The target was a family 2 glycosyl transferase from Sphingobacteriaceae.

Target sequence: MNKQNPLISCICITRERPLFLQRTIACFMRQEYQNRELVISYPDNDLPTKNLLDHMEKIFANKFLRIERPVFETLGMARNKAIELAKGEFICIWDDDDFHNSHRLSHQYNVIKDGPFKASILANVLIYDAEGKETYYSCQRGWEGSLLCEKEILLKKKYLDSNKNEWNALLFFLSSGNVLYYITEMPHLYVYVYHSDNTMASSLFEHFLLQSIPIEENDNKSIQKSISLDQYLKTDL

Starting minibinder: MTLEEIADSLDSDEEKKAFKEEVRQAIKKWDKYKKNGDEDGQQKFFNSFKFMFGLLDLDELVEDMKEFVKEEEEEEEEEE

The two are predicted to dock like this:
Amino acid sequence: MNKQNPLISCICITRERPLFLQRTIACFMRQEYQNRELVISYPDNDLPTKNLLDHMEKIFANKFLRIERPVFETLGMARNKAIELAKGEFICIWDDDDFHNSHRLSHQYNVIKDGPFKASILANVLIYDAEGKETYYSCQRGWEGSLLCEKEILLKKKYLDSNKNEWNALLFFLSSGNVLYYITEMPHLYVYVYHSDNTMASSLFEHFLLQSIPIEENDNKSIQKSISLDQYLKTDL
Amino acid sequence: MTLEEIADSLDSDEEKKAFKEEVRQAIKKWDKYKKNGDEDGQQKFFNSFKFMFGLLDLDELVEDMKEFVKEEEEEEEEEE
């Protein structure tokens, strides 16, 4: 066991979104933090995902743990099962439709590695509105898709069996235990990409945007380039 | 988000009851900090929740927790 740089398992729950999955895999492969694995859970009838992963395993064996799940399994249960099978001492949520900066793992682990905290979460993220083509510096909240947490805690206090709000009770538990470190003013570590198929309701998203600040146009253009799916089409299978 | 919204997101009565107990334990931790005059502990307690609930007022947070638990206790007594 590497006690200085423990294994971190990134948990990616995906369904029939191979272009998004390609981007999130690329984000994982670019991480500065070396001792990492990617756990990918997908429905057992999801052939596009299966075919993509079959191809990529020829290139990146031993860094992917694959889980074929029942079609009707909820997001929360899919995460719980992936966490049980993960080999890392730490778990990091790795949503398939977002953009993860190459320093995300190293920074989120470094803020907790020698102190009393067992988990870290981002209080600020960048929010990209794909329809409006505008990027925002988010309001301050616990952006739950950015959770990095000790595996043992998540084995005891699990995600709810739900497709929505599965994290709410877990976040309360972590907060009441004083083990959760909130990282402020580092929004570039995580770009939340809002699109029509997100779990978050459009009215809630608009509520967050009213409390968020548009970033400068040059920075917005840089974000648009970084997240563009066009650059991942060349690896399409 | 509110404590009621979290409770409403839970699927079963068992989960709702477990969440209410977690809130009771948080209140006990607060009462201990207050009784001992532990101002650092009080501030740590508030900081743990402020980004979750978006609260700027510690008294509001603690009051919300106590009211949430009190309503459940009244409902349980009436059912018996």

All structures and binding changes described here were predicted by a computational model, and none was measured.

## Mutant 1: positions 22 and 25

Changing glutamate 22 to aspartate and glutamine 25 to glutamate, both in the binder's second helix, was favored by the calculation. The shorter Asp22 kept the salt bridge to target Lys157 and the contact with target Phe172, while position 25 still had no steady partner. Binder Ile6 now reached target Ala169, and binder Ala26 met target Phe172, suggesting a closer fit. Both mutations were carried forward in the running best.

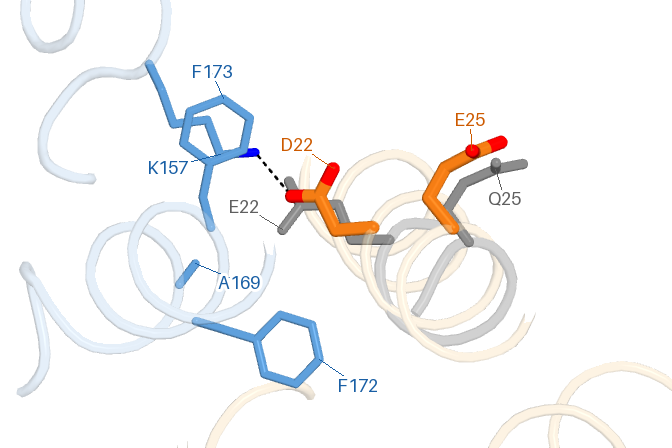
Glutamate 22 to aspartate and glutamine 25 to glutamate (old side chains gray, new ones orange), with target Lys157, Ala169 and Phe172 in blue. The close-ups each come from a single predicted structure, whose polar contacts are dashed; the description keeps to bonds found in a majority of the models.

## Mutant 2: positions 10, 26 and 53

Leucine 10 to methionine, alanine 26 to leucine and phenylalanine 53 to leucine were together strongly disfavored, and the model could not place the binder reliably. Binder Leu10 had rested on target Leu160, and binder Ala26 and Phe53 on target Phe172. Reshaping two neighbors of that ring may have spoiled the fit around it.

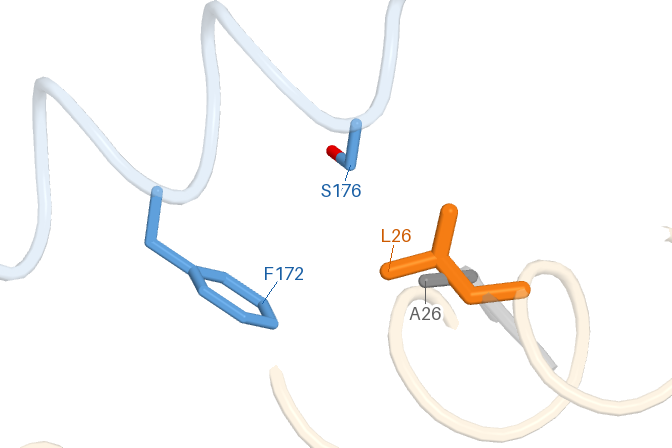
Alanine 26 to leucine, with target Phe172 and Ser176.

## Mutant 3: positions 22, 29 and 53

This mutant combined aspartate 22 to asparagine, lysine 29 to glutamate and phenylalanine 53 to tyrosine. The calculation disfavored it heavily, leaving the binding mode uncertain. A neutral amide could not keep the salt bridge to target Lys157, glutamate could not donate lysine's hydrogen bond to the backbone of target Ser176, and tyrosine added a hydroxyl to the nonpolar surroundings of target Phe172. Any of these could have hurt.

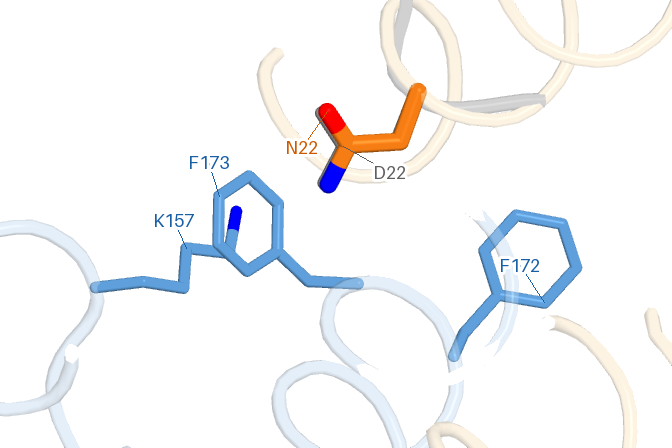
Aspartate 22 to asparagine, overlaid on the earlier pose, with target Lys157, Phe172 and Phe173.

## Mutant 4: positions 15, 26 and 29

In the second helix, glutamate 15 to isoleucine, alanine 26 to histidine and lysine 29 to arginine were disfavored by a wide margin. No convincing complex emerged. The original residues had contacted target Leu160, Phe172 and Ser176, respectively. As with leucine earlier, histidine may have been too bulky for position 26.

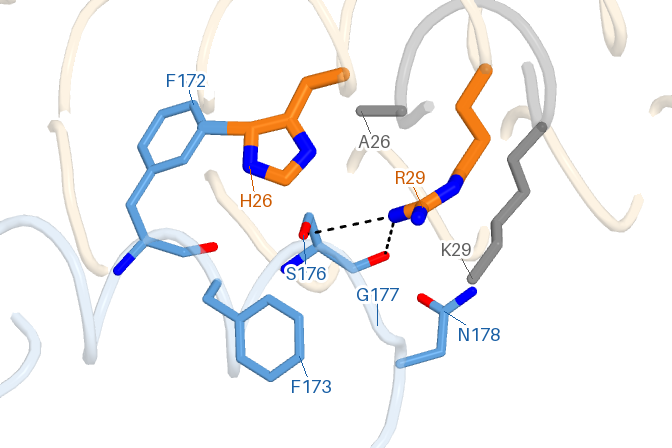
Alanine 26 to histidine and lysine 29 to arginine, with target Phe172, Ser176 and Gly177.

## Mutant 5: position 51

Phenylalanine 51 to tyrosine, in the third helix, was neither favored nor disfavored. The new ring still lay against target Ala123, Gln140, Arg141 and Tyr182, though no longer Thr184, and the backbone hydrogen bond to target Gly142 survived. This partly polar patch seemed to tolerate a hydroxyl without rewarding it. The running best stayed unchanged.

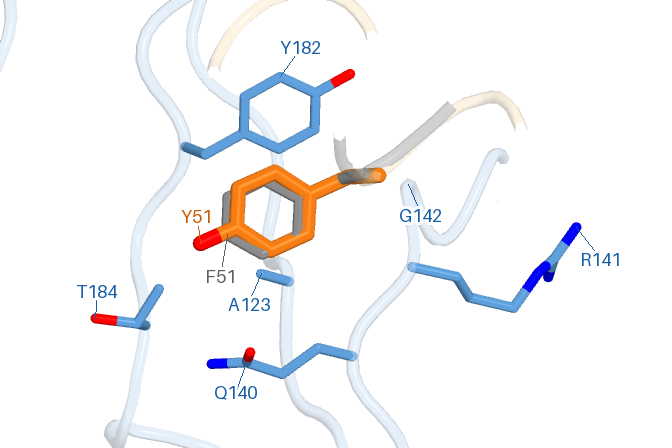
Phenylalanine 51 to tyrosine, with target Ala123, Gln140, Arg141, Gly142, Tyr182 and Thr184.

## Mutant 6: positions 33 and 52

Tyrosine 33 to phenylalanine came with methionine 52 to leucine, and the calculation disfavored the pair. Without its hydroxyl, binder residue 33 lost a hydrogen bond to target Asn178 and only grazed it. Binder Leu52 kept methionine's contacts with target Leu171 and Phe172. Elsewhere, binder Met1 gained target Trp167, but binder Ala26 lost target Phe172. Either the missing bond or leucine's branched shape could have been responsible.

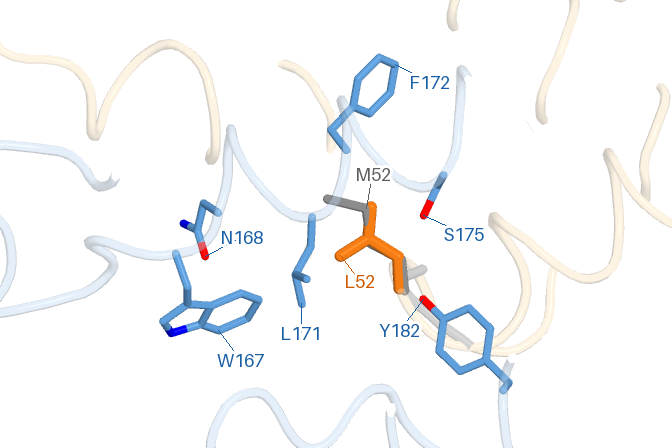
Methionine 52 to leucine, with target Trp167, Leu171 and Phe172.

## Mutant 7: positions 29 and 49

Lysine 29 to arginine and phenylalanine 49 to leucine were favored by the calculation. Binder Arg29 kept the hydrogen bond to the backbone of target Ser176, and its larger side chain also lay against target Ser176 and Gly177. Binder Leu49 covered target Phe172, Ser175 and Ser176, as the ring had. Binder Ser48 lost its hydrogen bonds to target Ser175 and Asn178, a cost the new packing apparently outweighed. Both mutations joined the running best.

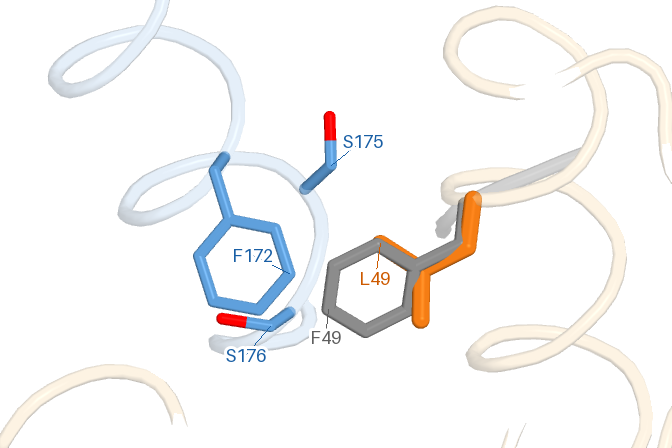
Phenylalanine 49 to leucine, with target Phe172, Ser175 and Ser176.

## Mutant 8: position 10

On its own, leucine 10 to alanine, in the loop after the first helix, was favored. Alanine still touched target Leu160, and new hydrogen bonds linked binder Ser9 to target Asn168 and binder Glu15 to the backbone of target Asp161. The smaller side chain probably let its polar neighbors settle closer. This became the running best.

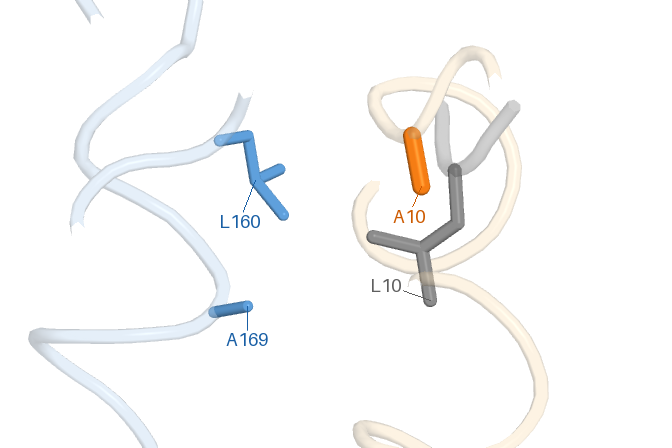
Leucine 10 to alanine, with target Leu160 and Ala169.

## Mutant 9: positions 18 and 26

Alanine 18 to glutamate plus alanine 26 to tryptophan was strongly disfavored, with no dependable binding pose. Binder Ala18 had only brushed target Lys157, whereas binder Ala26 sat against target Phe172. Crowding at position 26 was again plausible, although that position was never changed alone.

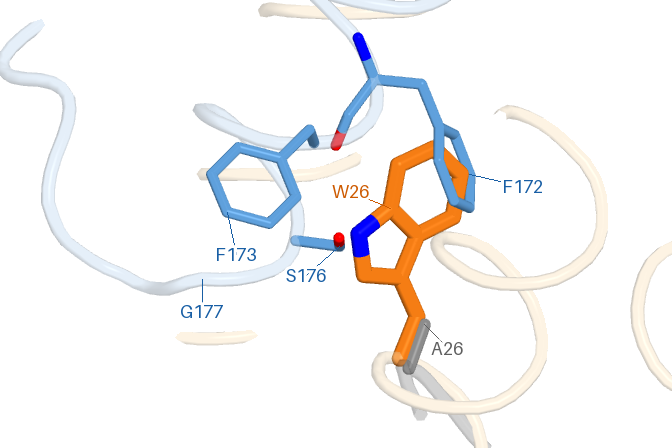
Alanine 26 to tryptophan, overlaid on the earlier pose, with target Phe172, Phe173 and Ser176.

## Mutant 10: positions 35, 41 and 51

Next came lysine 35 to alanine, glycine 41 to asparagine and phenylalanine 51 to tyrosine, a combination the calculation favored. Binder Asn41 kept its backbone hydrogen bond to target Asn178 and added one through its side chain. Binder Lys44 also met target Asn178, and binder Ser48 bonded to the backbone of target Leu180.

Position 35 had no lasting target contact, and binder Tyr51, neutral when tried earlier, kept phenylalanine's partners. That suggested a role for the asparagine without isolating it. All three mutations entered the running best.

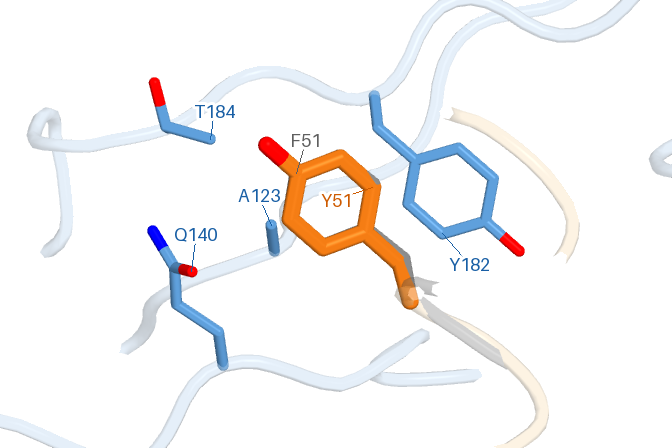
Phenylalanine 51 to tyrosine, with target Ala123, Gln140, Tyr182 and Thr184.

## Mutant 11: positions 42 and 74

Glutamine 42 to leucine in the third helix and glutamate 74 to alanine in the fourth were heavily disfavored. The model lost confidence in the complex, yet neither original residue had steadily touched the target, so the contacts offered no explanation.

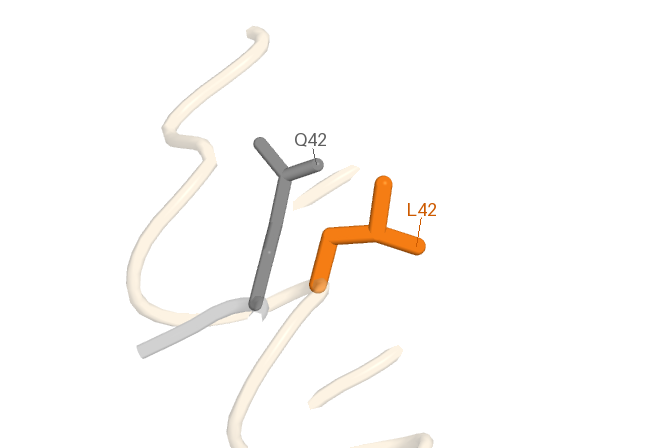
Glutamine 42 to leucine, overlaid on the earlier pose, with no target residue close enough to draw.

## Mutant 12: positions 42, 44 and 45

With glutamine 42 to leucine, lysine 44 to arginine and phenylalanine 45 to asparagine, the design was disfavored. Position 42 stayed out of contact, and binder Arg44 traded target Phe117 for Pro116. Binder Asn45 replaced the ring's packing against target Ser176 with a hydrogen bond to its backbone, and added a side-chain bond to target Asn178. Meanwhile, binder Asn41 lost its own side-chain bond to that residue, and binder Ser48 left target Tyr182. The new polar contacts apparently did not repay those losses.

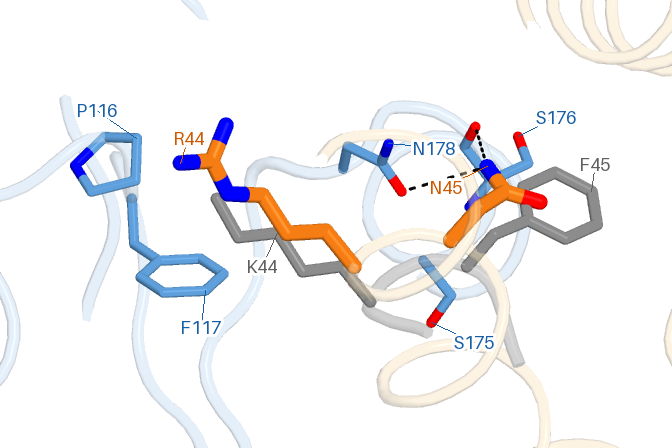
Lysine 44 to arginine and phenylalanine 45 to asparagine, with target Pro116, Phe117, Ser176 and Asn178.

## Mutant 13: positions 5 and 44

Glutamate 5 to aspartate, paired with lysine 44 to arginine, was disfavored by the calculation. Position 5 only skimmed target Asn168 either way. Binder Lys44 had lain against target Phe117 and Asn178, but arginine made only glancing contacts, and binder Ser48 lost its bond to the backbone of target Leu180. Arginine preserved the charge, but its broad tip may have fitted less well.

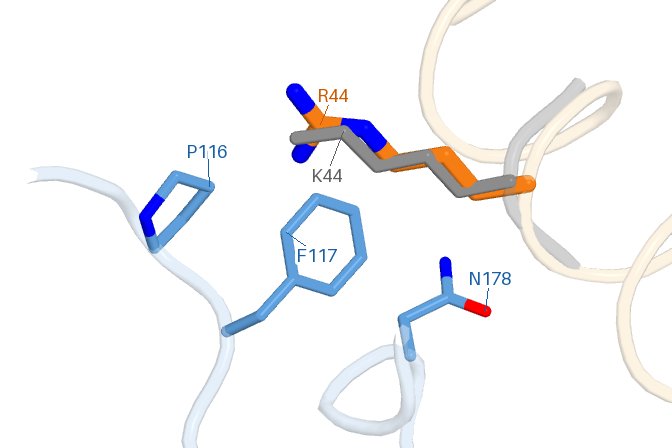
Lysine 44 to arginine, with target Pro116, Phe117 and Asn178.

## Mutant 14: positions 47 and 68

Here the mutations were asparagine 47 to glutamine and phenylalanine 68 to isoleucine, and the calculation disfavored them. Neither position held a steady target contact before or after. Still, binder Lys44 lost target Asn178, and binder Ser48 lost target Leu180 and Tyr182, hinting at an indirect shift of the third helix.

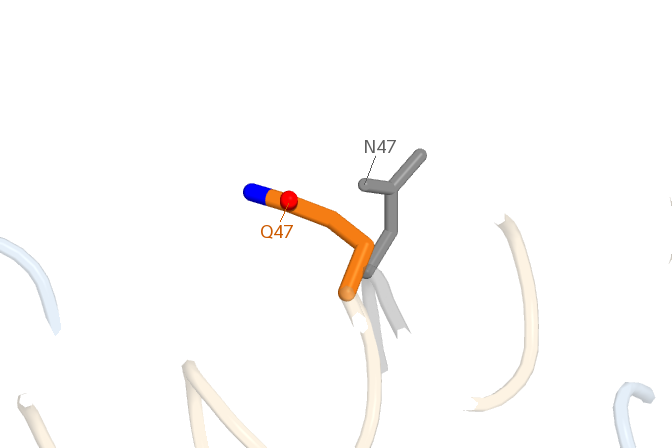
Asparagine 47 to glutamine, with no target residue near enough to show.

## Mutant 15: positions 51 and 53

Tyrosine 51 to leucine and phenylalanine 53 to glutamine were sharply disfavored, and the binder's placement became uncertain. One mutation removed the ring spanning target Ala123, Gln140, Tyr182 and Thr184, and the other made a nonpolar partner of target Phe172 polar. Either loss could have been costly.

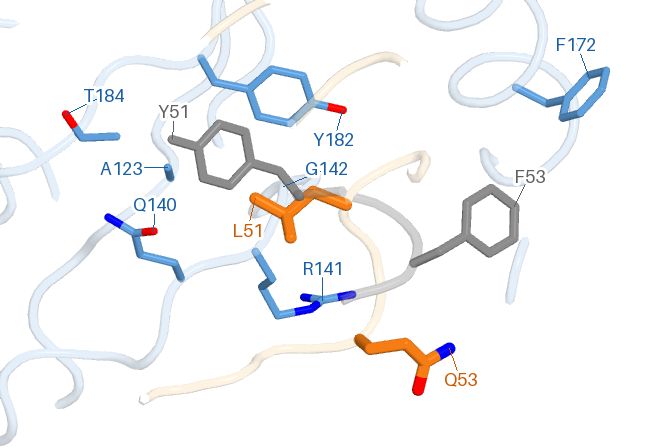
Tyrosine 51 to leucine and phenylalanine 53 to glutamine, with target Ala123, Gln140, Phe172 and Tyr182.

## Mutant 16: positions 11 and 53

Combining aspartate 11 to glutamate with phenylalanine 53 to leucine gave a strongly disfavored mutant without a reliable pose. Binder Asp11, in the loop, had hardly reached target Asp161, so suspicion fell on position 53. Leucine is hydrophobic, but perhaps could not replace a flat ring against target Phe172.

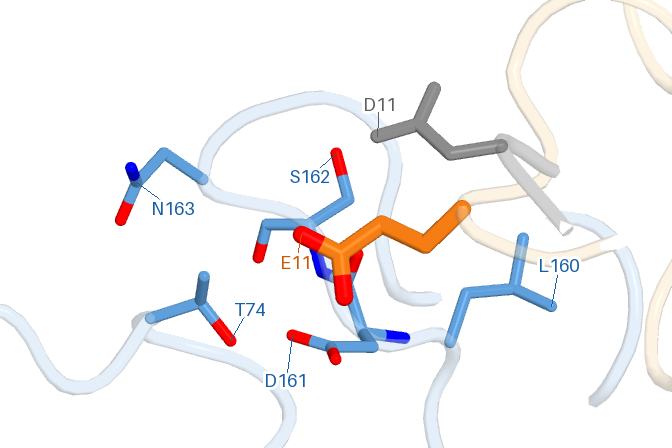
Aspartate 11 to glutamate, overlaid on the earlier pose, with target Leu160, Asp161 and Ser162.

## Mutant 17: positions 6, 19 and 44

Isoleucine 6 to valine, phenylalanine 19 to leucine and lysine 44 to glutamate were disfavored by a large margin, yielding no trustworthy complex. The first two trimmed side chains that together had covered target Asn168, Ala169 and Phe172. The third reversed a charge beside target Phe117 and Asn178. Their effects could not be separated.

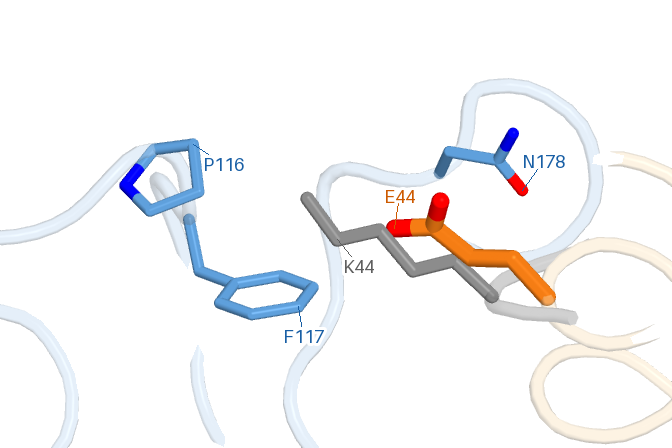
Lysine 44 to glutamate, with target Pro116, Phe117 and Asn178.

## The final design

Mutant 10 was the best overall, carrying its own mutations and those of mutants 1, 7 and 8. The calculation strongly favored it over the starting design and predicted its interface with confidence.

Final sequence: MTLEEIADSADSDEEKKAFKEDVREAIKRWDKYKANGDEDNQQKFFNSLKYMFGLLDLDELVEDMKEFVKEEEEEEEEEE

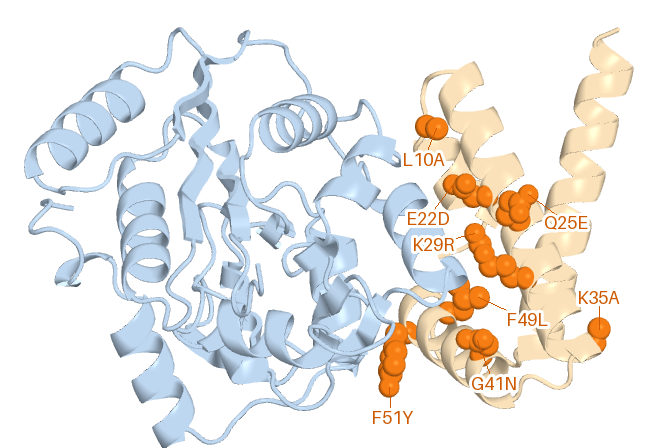
The final complex, with the target pale blue, the binder pale orange and side chains that differ from the start as orange spheres.

The predictions favored a snug, mostly nonpolar enclosure for target Phe172, built from binder Phe19, Val23, Ala26, Leu49, Met52, Phe53 and Met65. Beside it, either phenylalanine or tyrosine at binder position 51 suited the patch around target Tyr182, and a small residue at position 10 suited target Leu160.

Around the rim, the favored designs set an acid at position 22 against target Lys157, a long hydrogen-bond donor at 29 against target Ser176, and binder Asn41 and Lys44 against target Asn178. The predictions argued against enlarging binder Ala26 or replacing binder Phe53 or Lys44: every mutant that did so was disfavored, though each carried other mutations too.